Our target today is a tetratricopeptide repeat protein from Gammaproteobacteria, possibly one domain of it.

The target's sequence: MFLEEMVEYQRDRVTFSVFQRLALKMYRALVFKVLGKKEKLEWQQILIADCLRIVGFCKLAYWLAYKVQTKTSSEKNKFWSTHASGIALQYVGDIVGAERAFLQSQAYGCELSLSFSLQHLGKLNVELGNYELAEQQFNEALNIRYKLNRTDLAESTIRAIQGLEKLRT

The nanobody we start from: EVQLVESGGGLVQTGGSLRLSCTASGSISKFILMGWYRQVPGTQYELVAGIFPNGYISYEDSVKGRFTISRDNAKNTLYLQMNSLKPEDTGMYYCAGFLFSSSGFSWGQGTQVTVSS

Predicted complex (target, then binder):
């Protein structure tokens, strides 16, 4: 009953292409491990965690992303591993942990990175029914993405705003 | 290419049990990831249970404690033991496997599980 009232807002869908991406990322991770390319290996591990979350291995995705988060010295990898761990926590229903991870990720990124954090906080708040806060967070993300001339990313935020408007009506 | 064939679905009453089997045309020890997915009409596919070669297992929360995934490498078969079945477990159940290669994904045709009240 409670779960039937929750909205899984714009969560990623399981598709055959996600499995193909997972295969490629695992192959690249093996190559970078053999070559000793630590930062590139970490990046593939973050991408693997993202794919694992989508195909349903959310706890494993969290563990892998968290492992990178605690070991990396790369600011880029620190942001993206923390962000990926937040999404995995959201998918397993740890809403408090997800929010904390998205907020924590903001310490490591740039202005563009903040827009990713805000959009995911917005999606989390849609799932919680906090529609006014979600709209505020989406609008902040949209403003950043327009300011930085990232129309490709702004289109994603516009779709999130439009999806929220449909839920309210 | 490894083909997967599911069996063991059917109609069962609430509280009943079913055992799903997924037989592979080749060695399942080469799969990096195997799992059971289900689709309830009108929804996305969801992972019910998954297993890695190192023995790591993941269950969807609503089936934890009721379902058990296992594999028999000698028989090239993945199993899903489903106990204490509920109407919300009704759906089409698919076996899926992932090999370490760019074209290494296999999945079956599915087997219907219907749990009556």
């Amino acid at each position: 009953m409670f779960l039937e009232e929750m909205v899984e807002y714009q969560r990623d869908r399981v598709t055959f292409s996600v499995f193909q991406r997972l295969a490629l990322k695992m192959y690249r991770a093996l190559v970078f491990k053999v070559l000793g390319k630590k930062e590139k290996l970490e990046w593939q591990q973050i991408l693997i965690a993202d794919c694992l979350r989508i195909v349903g291995f959310c706890k494993l995705a969290y563990w892998l992303a968290y492992k990178v988060q605690t070991k990396t010295s790369s600011e880029k990898n620190k942001f993206w591993s923390t962000h990926a761990s937040g999404i995995a926590l959201q998918y397993v229903g740890d809403i408090v942990g997800a929010e904390r991870a998205f907020l924590q990720s903001q310490a490591y990124g740039c202005e563009l990175s903040l827009s990713f954090s805000l959009q995911h906080l917005g999606k989390l708040n849609v799932e919680l029914g906090n529609y006014e806060l979600a709209e505020q967070q989406f609008n902040e993300a949209l403003n950043i993405r327009y300011k930085l001339n990232r129309t490709d990313l702004a289109e994603s935020t516009i779709r999130a705003i439009q999806g929220l408007e449909k839920l309210r009506t | 290419e490894v083909q997967l064939v599911e069996s063991g679905g059917g109609l069962v009453q609430t509280g009943g049990s079913l055992r799903l089997s997924c037989t592979a045309s080749g060695s399942i020890s080469k799969f990096i990831l195997m799992g059971w997915y289900r689709q309830v009409p009108g929804t996305q596919y969801e992972l019910v249970a998954g297993i890695f070669p190192n023995g790591y297992i993941s269950y969807e929360d609503s089936v934890k404690g009721r379902f058990t995934i296992s594999r028999d490498n000698a028989k090239n078969t993945l199993y899903l033991q489903m106990n204490s079945l509920k109407p919300e477990d009704t759906g089409m159940y698919y076996c899926a496997g992932f090999l370490f290669s760019s074209s290494g994904f296999s999945w079956g045709q599915g087997t219907q599980v219907t749990v009556s009240s």

Every structure and every outcome you'll hear about is computed, not measured, so real experiments could show different binding. Numbering simply runs along each chain.

Round one has two substitutions in the binder, L33→F + F100→R. L33, in the first binding loop (CDR1), packs against the target's F57. F100, in the third loop (CDR3), lies against the target's M26, Y27 and L30. The predicted verdict is destabilizing for binding, so the template stays. The model can't place either new side chain with confidence. Arginine's charge probably sits poorly on that largely nonpolar surface, though the pair can't be separated.

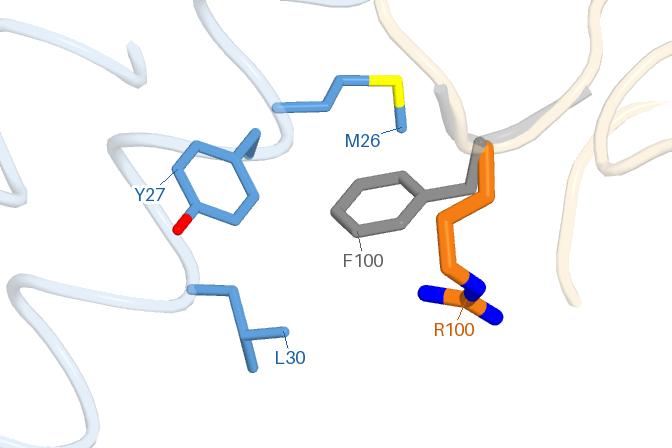
F100→R, with the variant laid onto the earlier design's pose; old side chain gray, new one orange, and target residues M26, Y27 and L30 blue. In every panel, a dashed line is a polar contact in that particular model; the text follows the consensus of the predictions, so the two can differ.

Next comes L33→Y + S101→T + F105→Y. We know L33. S101, in CDR3, has no steady partner on the target, while F105, also in CDR3, packs between the target's F16 and F19. Predicted affinity shows a decline from the template, which we keep. None of the three new residues gets a reliable placement. One plausible cost is the hydroxyl that tyrosine 105 brings to two phenylalanines.

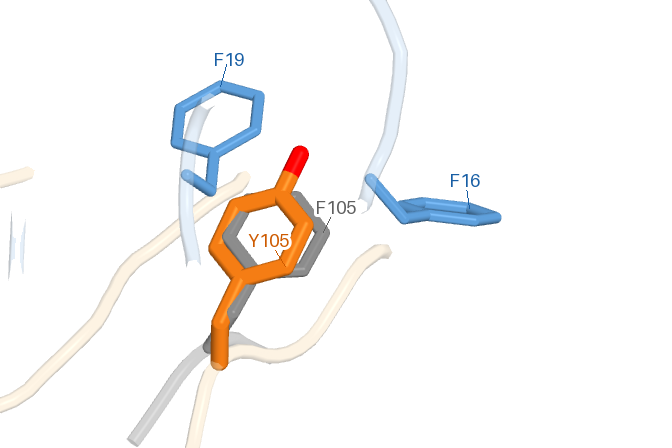
F105→Y, laid onto the earlier design's pose, with target residues F16 and F19.

In the third round we try L33→Y + F98→L. F98 is a CDR3 residue that packs on the target's F19 and L22; L33 still faces F57. With this pair, the modelled complex seems more loosely bound, and the template stands. The new contacts are too uncertain to read. Tyrosine at 33 is bulkier and more polar than leucine, which may suit F57's surroundings less well, but leucine 98 could equally be responsible.

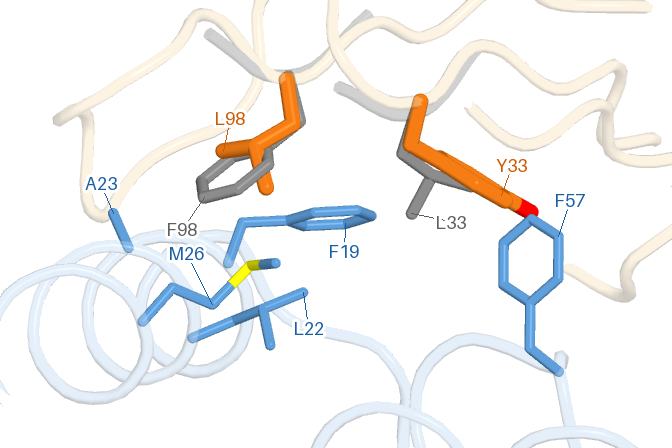
L33→Y and F98→L, laid onto the earlier design's pose, with target residues F19, L22, A23, M26 and F57.

Round four is I32→M + S102→D. I32, in CDR1, packs on the target's M26; S102, in CDR3, touches nothing steadily. The prediction reads destabilizing for binding, and we carry on with the old template. Neither replacement settles into a trustworthy position. Methionine for isoleucine keeps the side chain nonpolar, whereas aspartate adds a charge, but the contacts don't tell us which one matters.

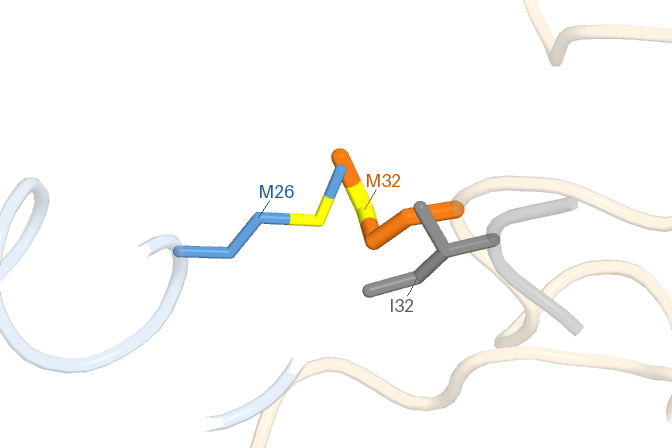
I32→M, with target residue M26.

Now a single substitution: F105→W. The phenylalanine it replaces packs on the target's F16 and F19. Predicted affinity declines from the template, so F105 remains. Here there is no partner to share the blame. Tryptophan is still aromatic and largely nonpolar, so its extra size is the likelier problem, although the model gives no dependable view of its contacts.

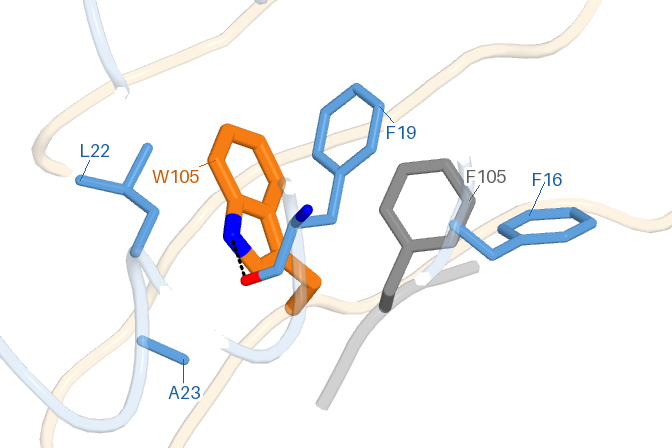
F105→W, with target residues F16, F19, L22 and A23.

Round six combines F100→Y + F105→I. F100 covers M26, Y27 and L30 on the target, and F105 covers F16 and F19. The complex seems more loosely bound in the prediction, and the template is unchanged. Again, the new side chains can't be located with confidence. Isoleucine gives up the aromatic ring that faced two target phenylalanines, a possible loss, but tyrosine 100 changed alongside it.

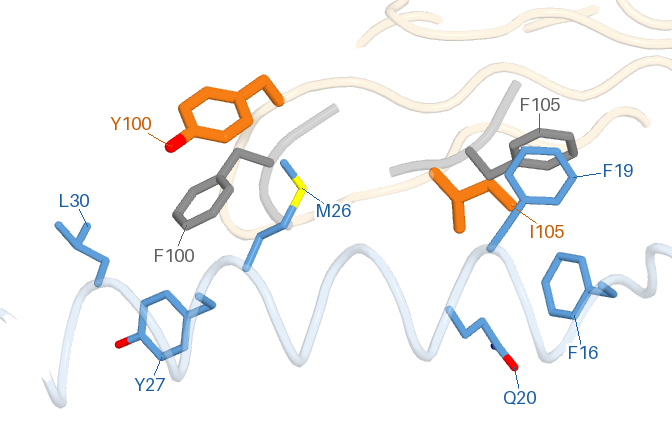
F100→Y and F105→I, with target residues F16, F19, Q20, M26, Y27 and L30.

Next, L33→R + S58→G + S102→E. Both L33 and S58, the latter in the second loop (CDR2), pack on the target's F57. S102 has no steady contact. The predicted verdict is destabilizing for binding; nothing is carried forward. The model leaves all three positions unresolved. A charged arginine facing nonpolar F57 is a reasonable suspect, but only one of three.

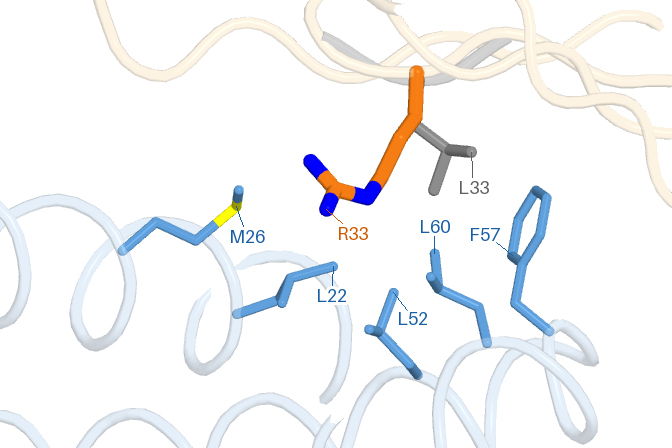
L33→R, laid onto the earlier design's pose, with target residues L22, M26, L52, F57 and L60.

Round eight returns to two of these positions: L33→I + S58→N + F98→I. In the template, L33 and S58 meet the target's F57, while F98 meets F19 and L22. Predicted affinity is a large improvement over the template, so all three substitutions go forward. I33 now packs on M26 as well as F57. I98 packs on L22 and A23, and N58 only brushes G56 and F57. Compact, branched nonpolar side chains may fit this surface better, but we can't divide the credit.

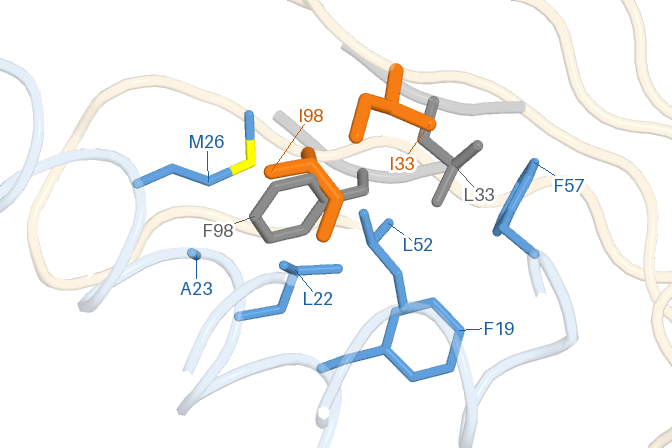
L33→I and F98→I, with target residues F19, L22, A23, M26, L52 and F57.

On that new template, we take G50→D alone. G50 is in CDR2 and lightly touches the target's F57. With aspartate there, the modelled complex seems far more loosely bound, and glycine stays. No firm contacts emerge for D50. Both its added bulk and its negative charge could be unwelcome beside a phenylalanine.

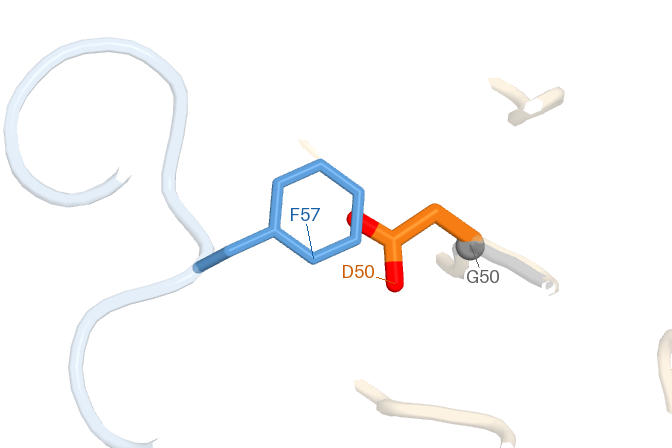
G50→D, laid onto the earlier design's pose, with target residue F57.

Another single change follows: G104→K. This CDR3 glycine makes slight contact with the target's A23. The prediction is stabilizing for binding, and K104 joins the template. Yet lysine itself still makes only slight contact with A23. Nearby, the binder's S103 gains packing on L24, while F100 loses its packing on L30. That exchange doesn't clearly explain the gain, so we leave the reason open.

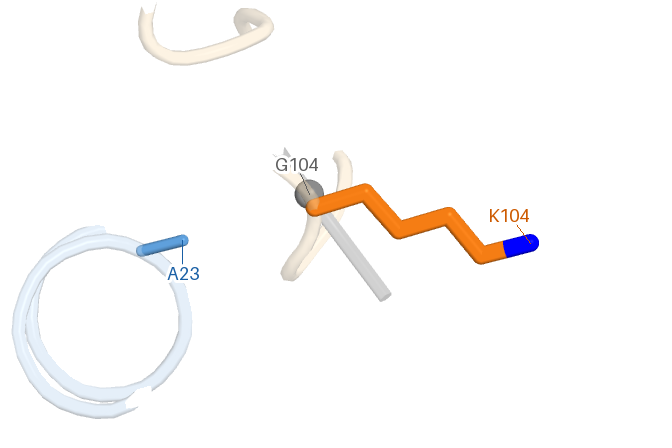
G104→K, with target residue A23.

Round eleven is F52→Y + F105→Y. F52, in CDR2, packs on the target's F57 and L60; F105 now reaches Q20 besides F16 and F19. Predicted affinity falls far below the template's, and both phenylalanines stay. The model has no clear placement for either tyrosine. Each adds a polar hydroxyl near nonpolar target side chains, a possible penalty at one site or both.

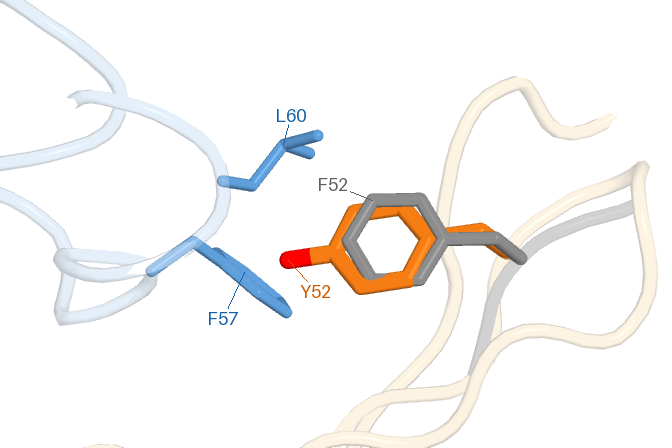
F52→Y, laid onto the earlier design's pose, with target residues F57 and L60.

We stay with position 52 for F52→A + S103→G. F52 packs on F57 and L60. S103 packs on L24, and its backbone hydrogen-bonds to the target's Q20. With this pair, the complex seems more tightly bound in the prediction, so both changes carry forward. A52 just grazes L60, but the binder's Y56 gains packing on F57 and K59; perhaps the smaller alanine gives it room. G103 keeps the backbone bond to Q20 and loses L24, while N58 loses its packing on F57. The two substitutions share whatever credit is due.

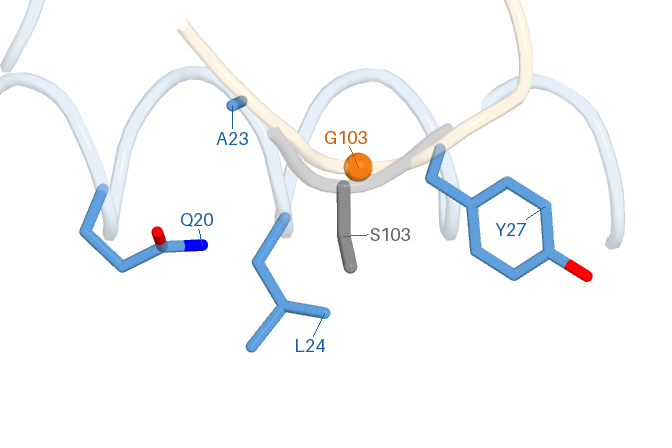
S103→G, with target residues Q20, A23, L24 and Y27.

Round thirteen brings I51→A + S102→W + G103→Y. I51, in CDR2, lightly touches F57; S102 lightly touches Y27; G103 holds its backbone bond to Q20. The predicted verdict is destabilizing for binding, and the template holds. Y103 does pack on A23, M26, Y27 and L30, but the bond to Q20 goes. Elsewhere in the binder, I33 loses M26 and A96 loses F19. W102 finds no steady partner, and A51 still only touches F57. A bulky tyrosine in glycine's place may push its neighbors out of position.

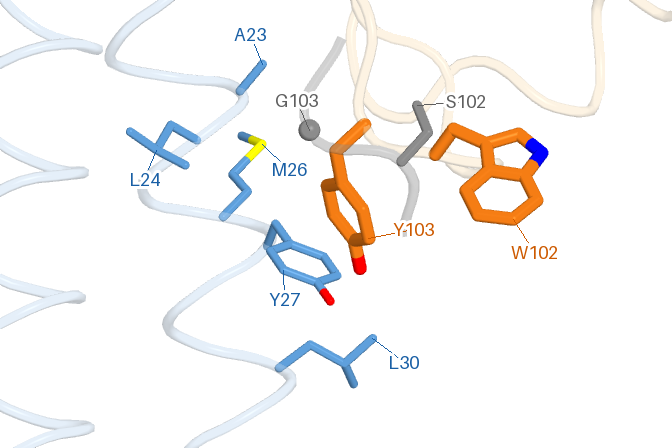
S102→W and G103→Y, with target residues A23, L24, M26, Y27 and L30.

Now F105→V by itself. F105 packs on the target's F16, F19 and Q20. Predicted affinity drops far below the template's, so the phenylalanine stays. Strikingly, V105 still packs on all three, and N58 regains F57. But Y56 loses K59, and G103 loses its backbone bond to Q20. Valine is smaller and has no aromatic ring, so it may fill the space between F16 and F19 less well, even with the same partners.

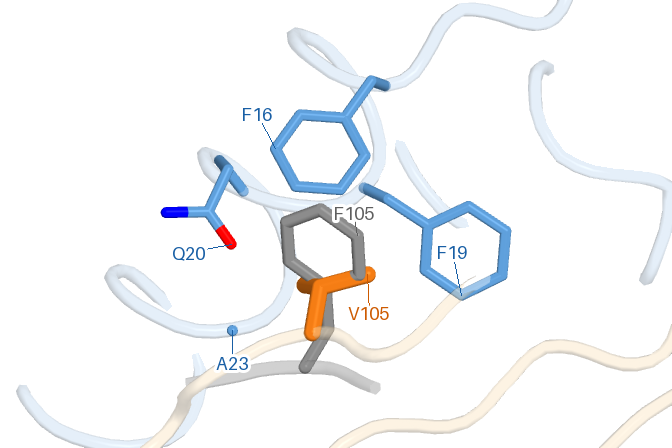
F105→V, with target residues F16, F19, Q20 and A23.

Next we have I32→L + I98→K + G103→S. I32 packs on M26, I98 on F19, L22 and A23, and G103 makes its backbone bond to Q20. The modelled complex seems far more loosely bound, and all three old residues remain. None of the replacements has a pose we can lean on. Lysine puts a positive charge where isoleucine met nonpolar side chains, probably a poor exchange, though the other two changes may contribute.

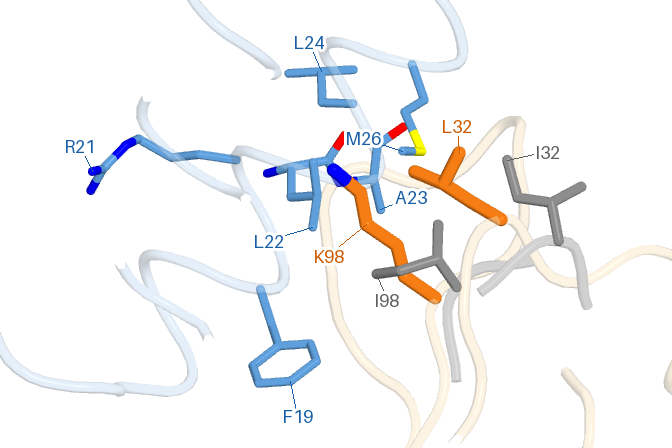
I32→L and I98→K, laid onto the earlier design's pose, with target residues F19, R21, L22, A23, L24 and M26.

Round sixteen is G50→N + S101→R. G50 lightly touches F57, and S101 does the same with Y27 and L30. The prediction is strongly destabilizing for binding, so neither is kept. Their new contacts remain unclear. Asparagine has no charge but is much larger than glycine, so lack of space at 50 is one possible reason; arginine 101 is another suspect.

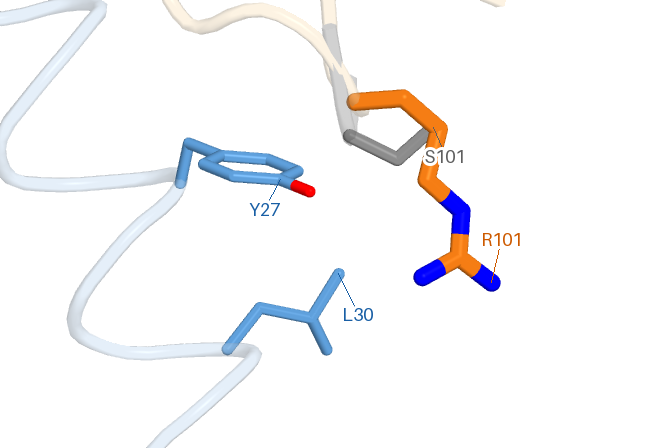
S101→R, laid onto the earlier design's pose, with target residues Y27 and L30.

Then Y56→Q + K104→F + F105→I. Y56 packs on F57, K59 and L60; K104 slightly touches A23; F105 packs on F16, F19 and Q20. Predicted affinity is a large decline from the template, which we retain. I105 keeps its three partners, but Q56 only touches K59, and F104 has no steady contact. The binder's P53 gains L60, while G103 loses its bond to Q20. Glutamine lacks tyrosine's ring, which may weaken the packing around F57 and L60, but three changes are tangled together here.

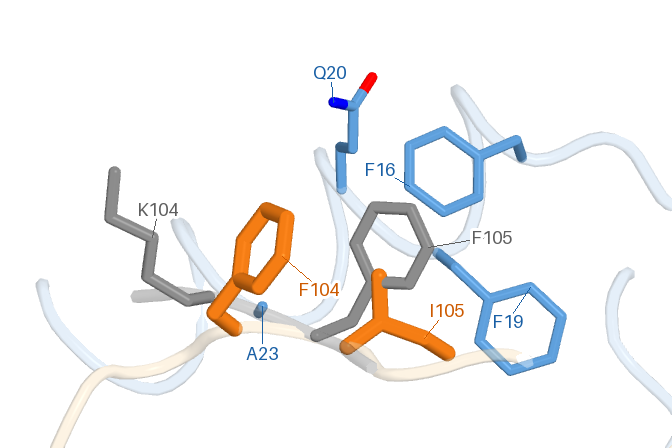
K104→F and F105→I, with target residues F16, F19, Q20 and A23.

Round eighteen is K30→S + I98→Y + G103→S. K30, in CDR1, has no steady contact; I98 packs on F19, L22 and A23; G103 bonds through its backbone to Q20. With these changes, the complex seems far more loosely bound in the prediction, and the template survives. Y98 packs on A23 and M26 instead, and S103 loses the Q20 bond for light touches on A23 and Y27. Y56 loses F57, A96 loses F19, and F105 loses Q20. Tyrosine is larger and more polar than isoleucine, so it may not fit the same spot. S30 contacts nothing steadily, as before.

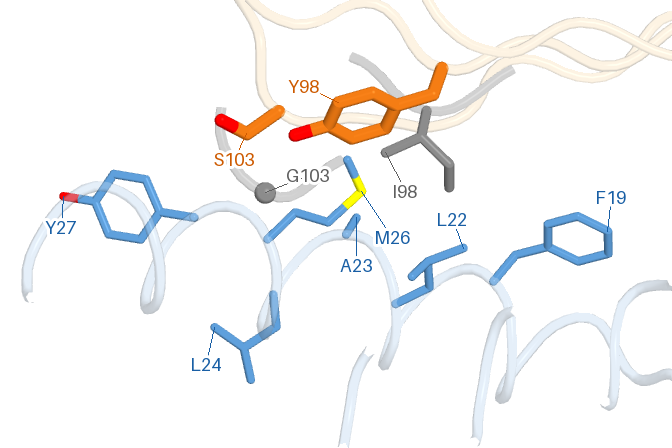
I98→Y and G103→S, with target residues F19, L22, A23, L24, M26 and Y27.

That leaves the template from round twelve as the best design overall, predicted to bind far better than the one we started with: EVQLVESGGGLVQTGGSLRLSCTASGSISKFIIMGWYRQVPGTQYELVAGIAPNGYINYEDSVKGRFTISRDNAKNTLYLQMNSLKPEDTGMYYCAGILFSSGKFSWGQGTQVTVSS

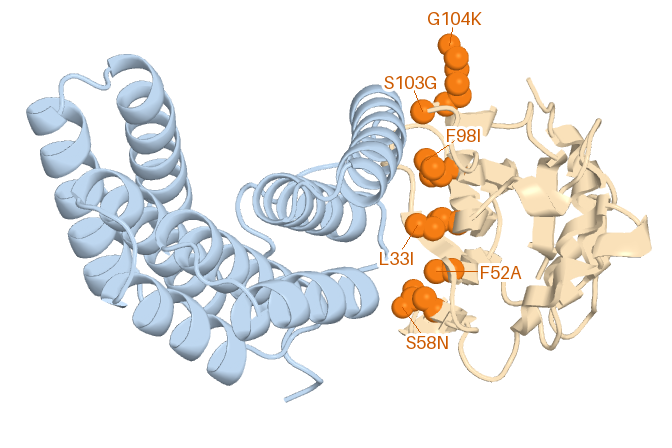
The whole complex, target pale blue and binder pale orange, with the side chains that differ from the start as orange spheres.

So what does this target want from a binder? The predictions favor nonpolar side chains facing its F16-to-M26 stretch and F57. Phenylalanine at binder position 105 has the clearest support: tryptophan and valine each lose when tried alone, and tyrosine and isoleucine lose in combinations. Isoleucine is favored at 33 and 98, though it arrived at both in one round; the alternatives tried there also came with other changes. I32 adds packing on M26.

Around F57, K59 and L60, the predictions favor keeping tyrosine at 56, with alanine at 52, although neither effect is isolated. Glycine looks best at 50, where aspartate alone is costly. Glycine at 103 keeps a backbone bond to Q20, and every replacement tried there came in a losing combination. Lysine at 104 helps on its own, for reasons the contacts don't show. The framework residues Y37, Q44, L47 and W107 also hold the interface, but were never varied.

What to avoid, on these predictions, is charge against the nonpolar patch, bulk where glycine sits, and the assumption that more contacts mean tighter binding.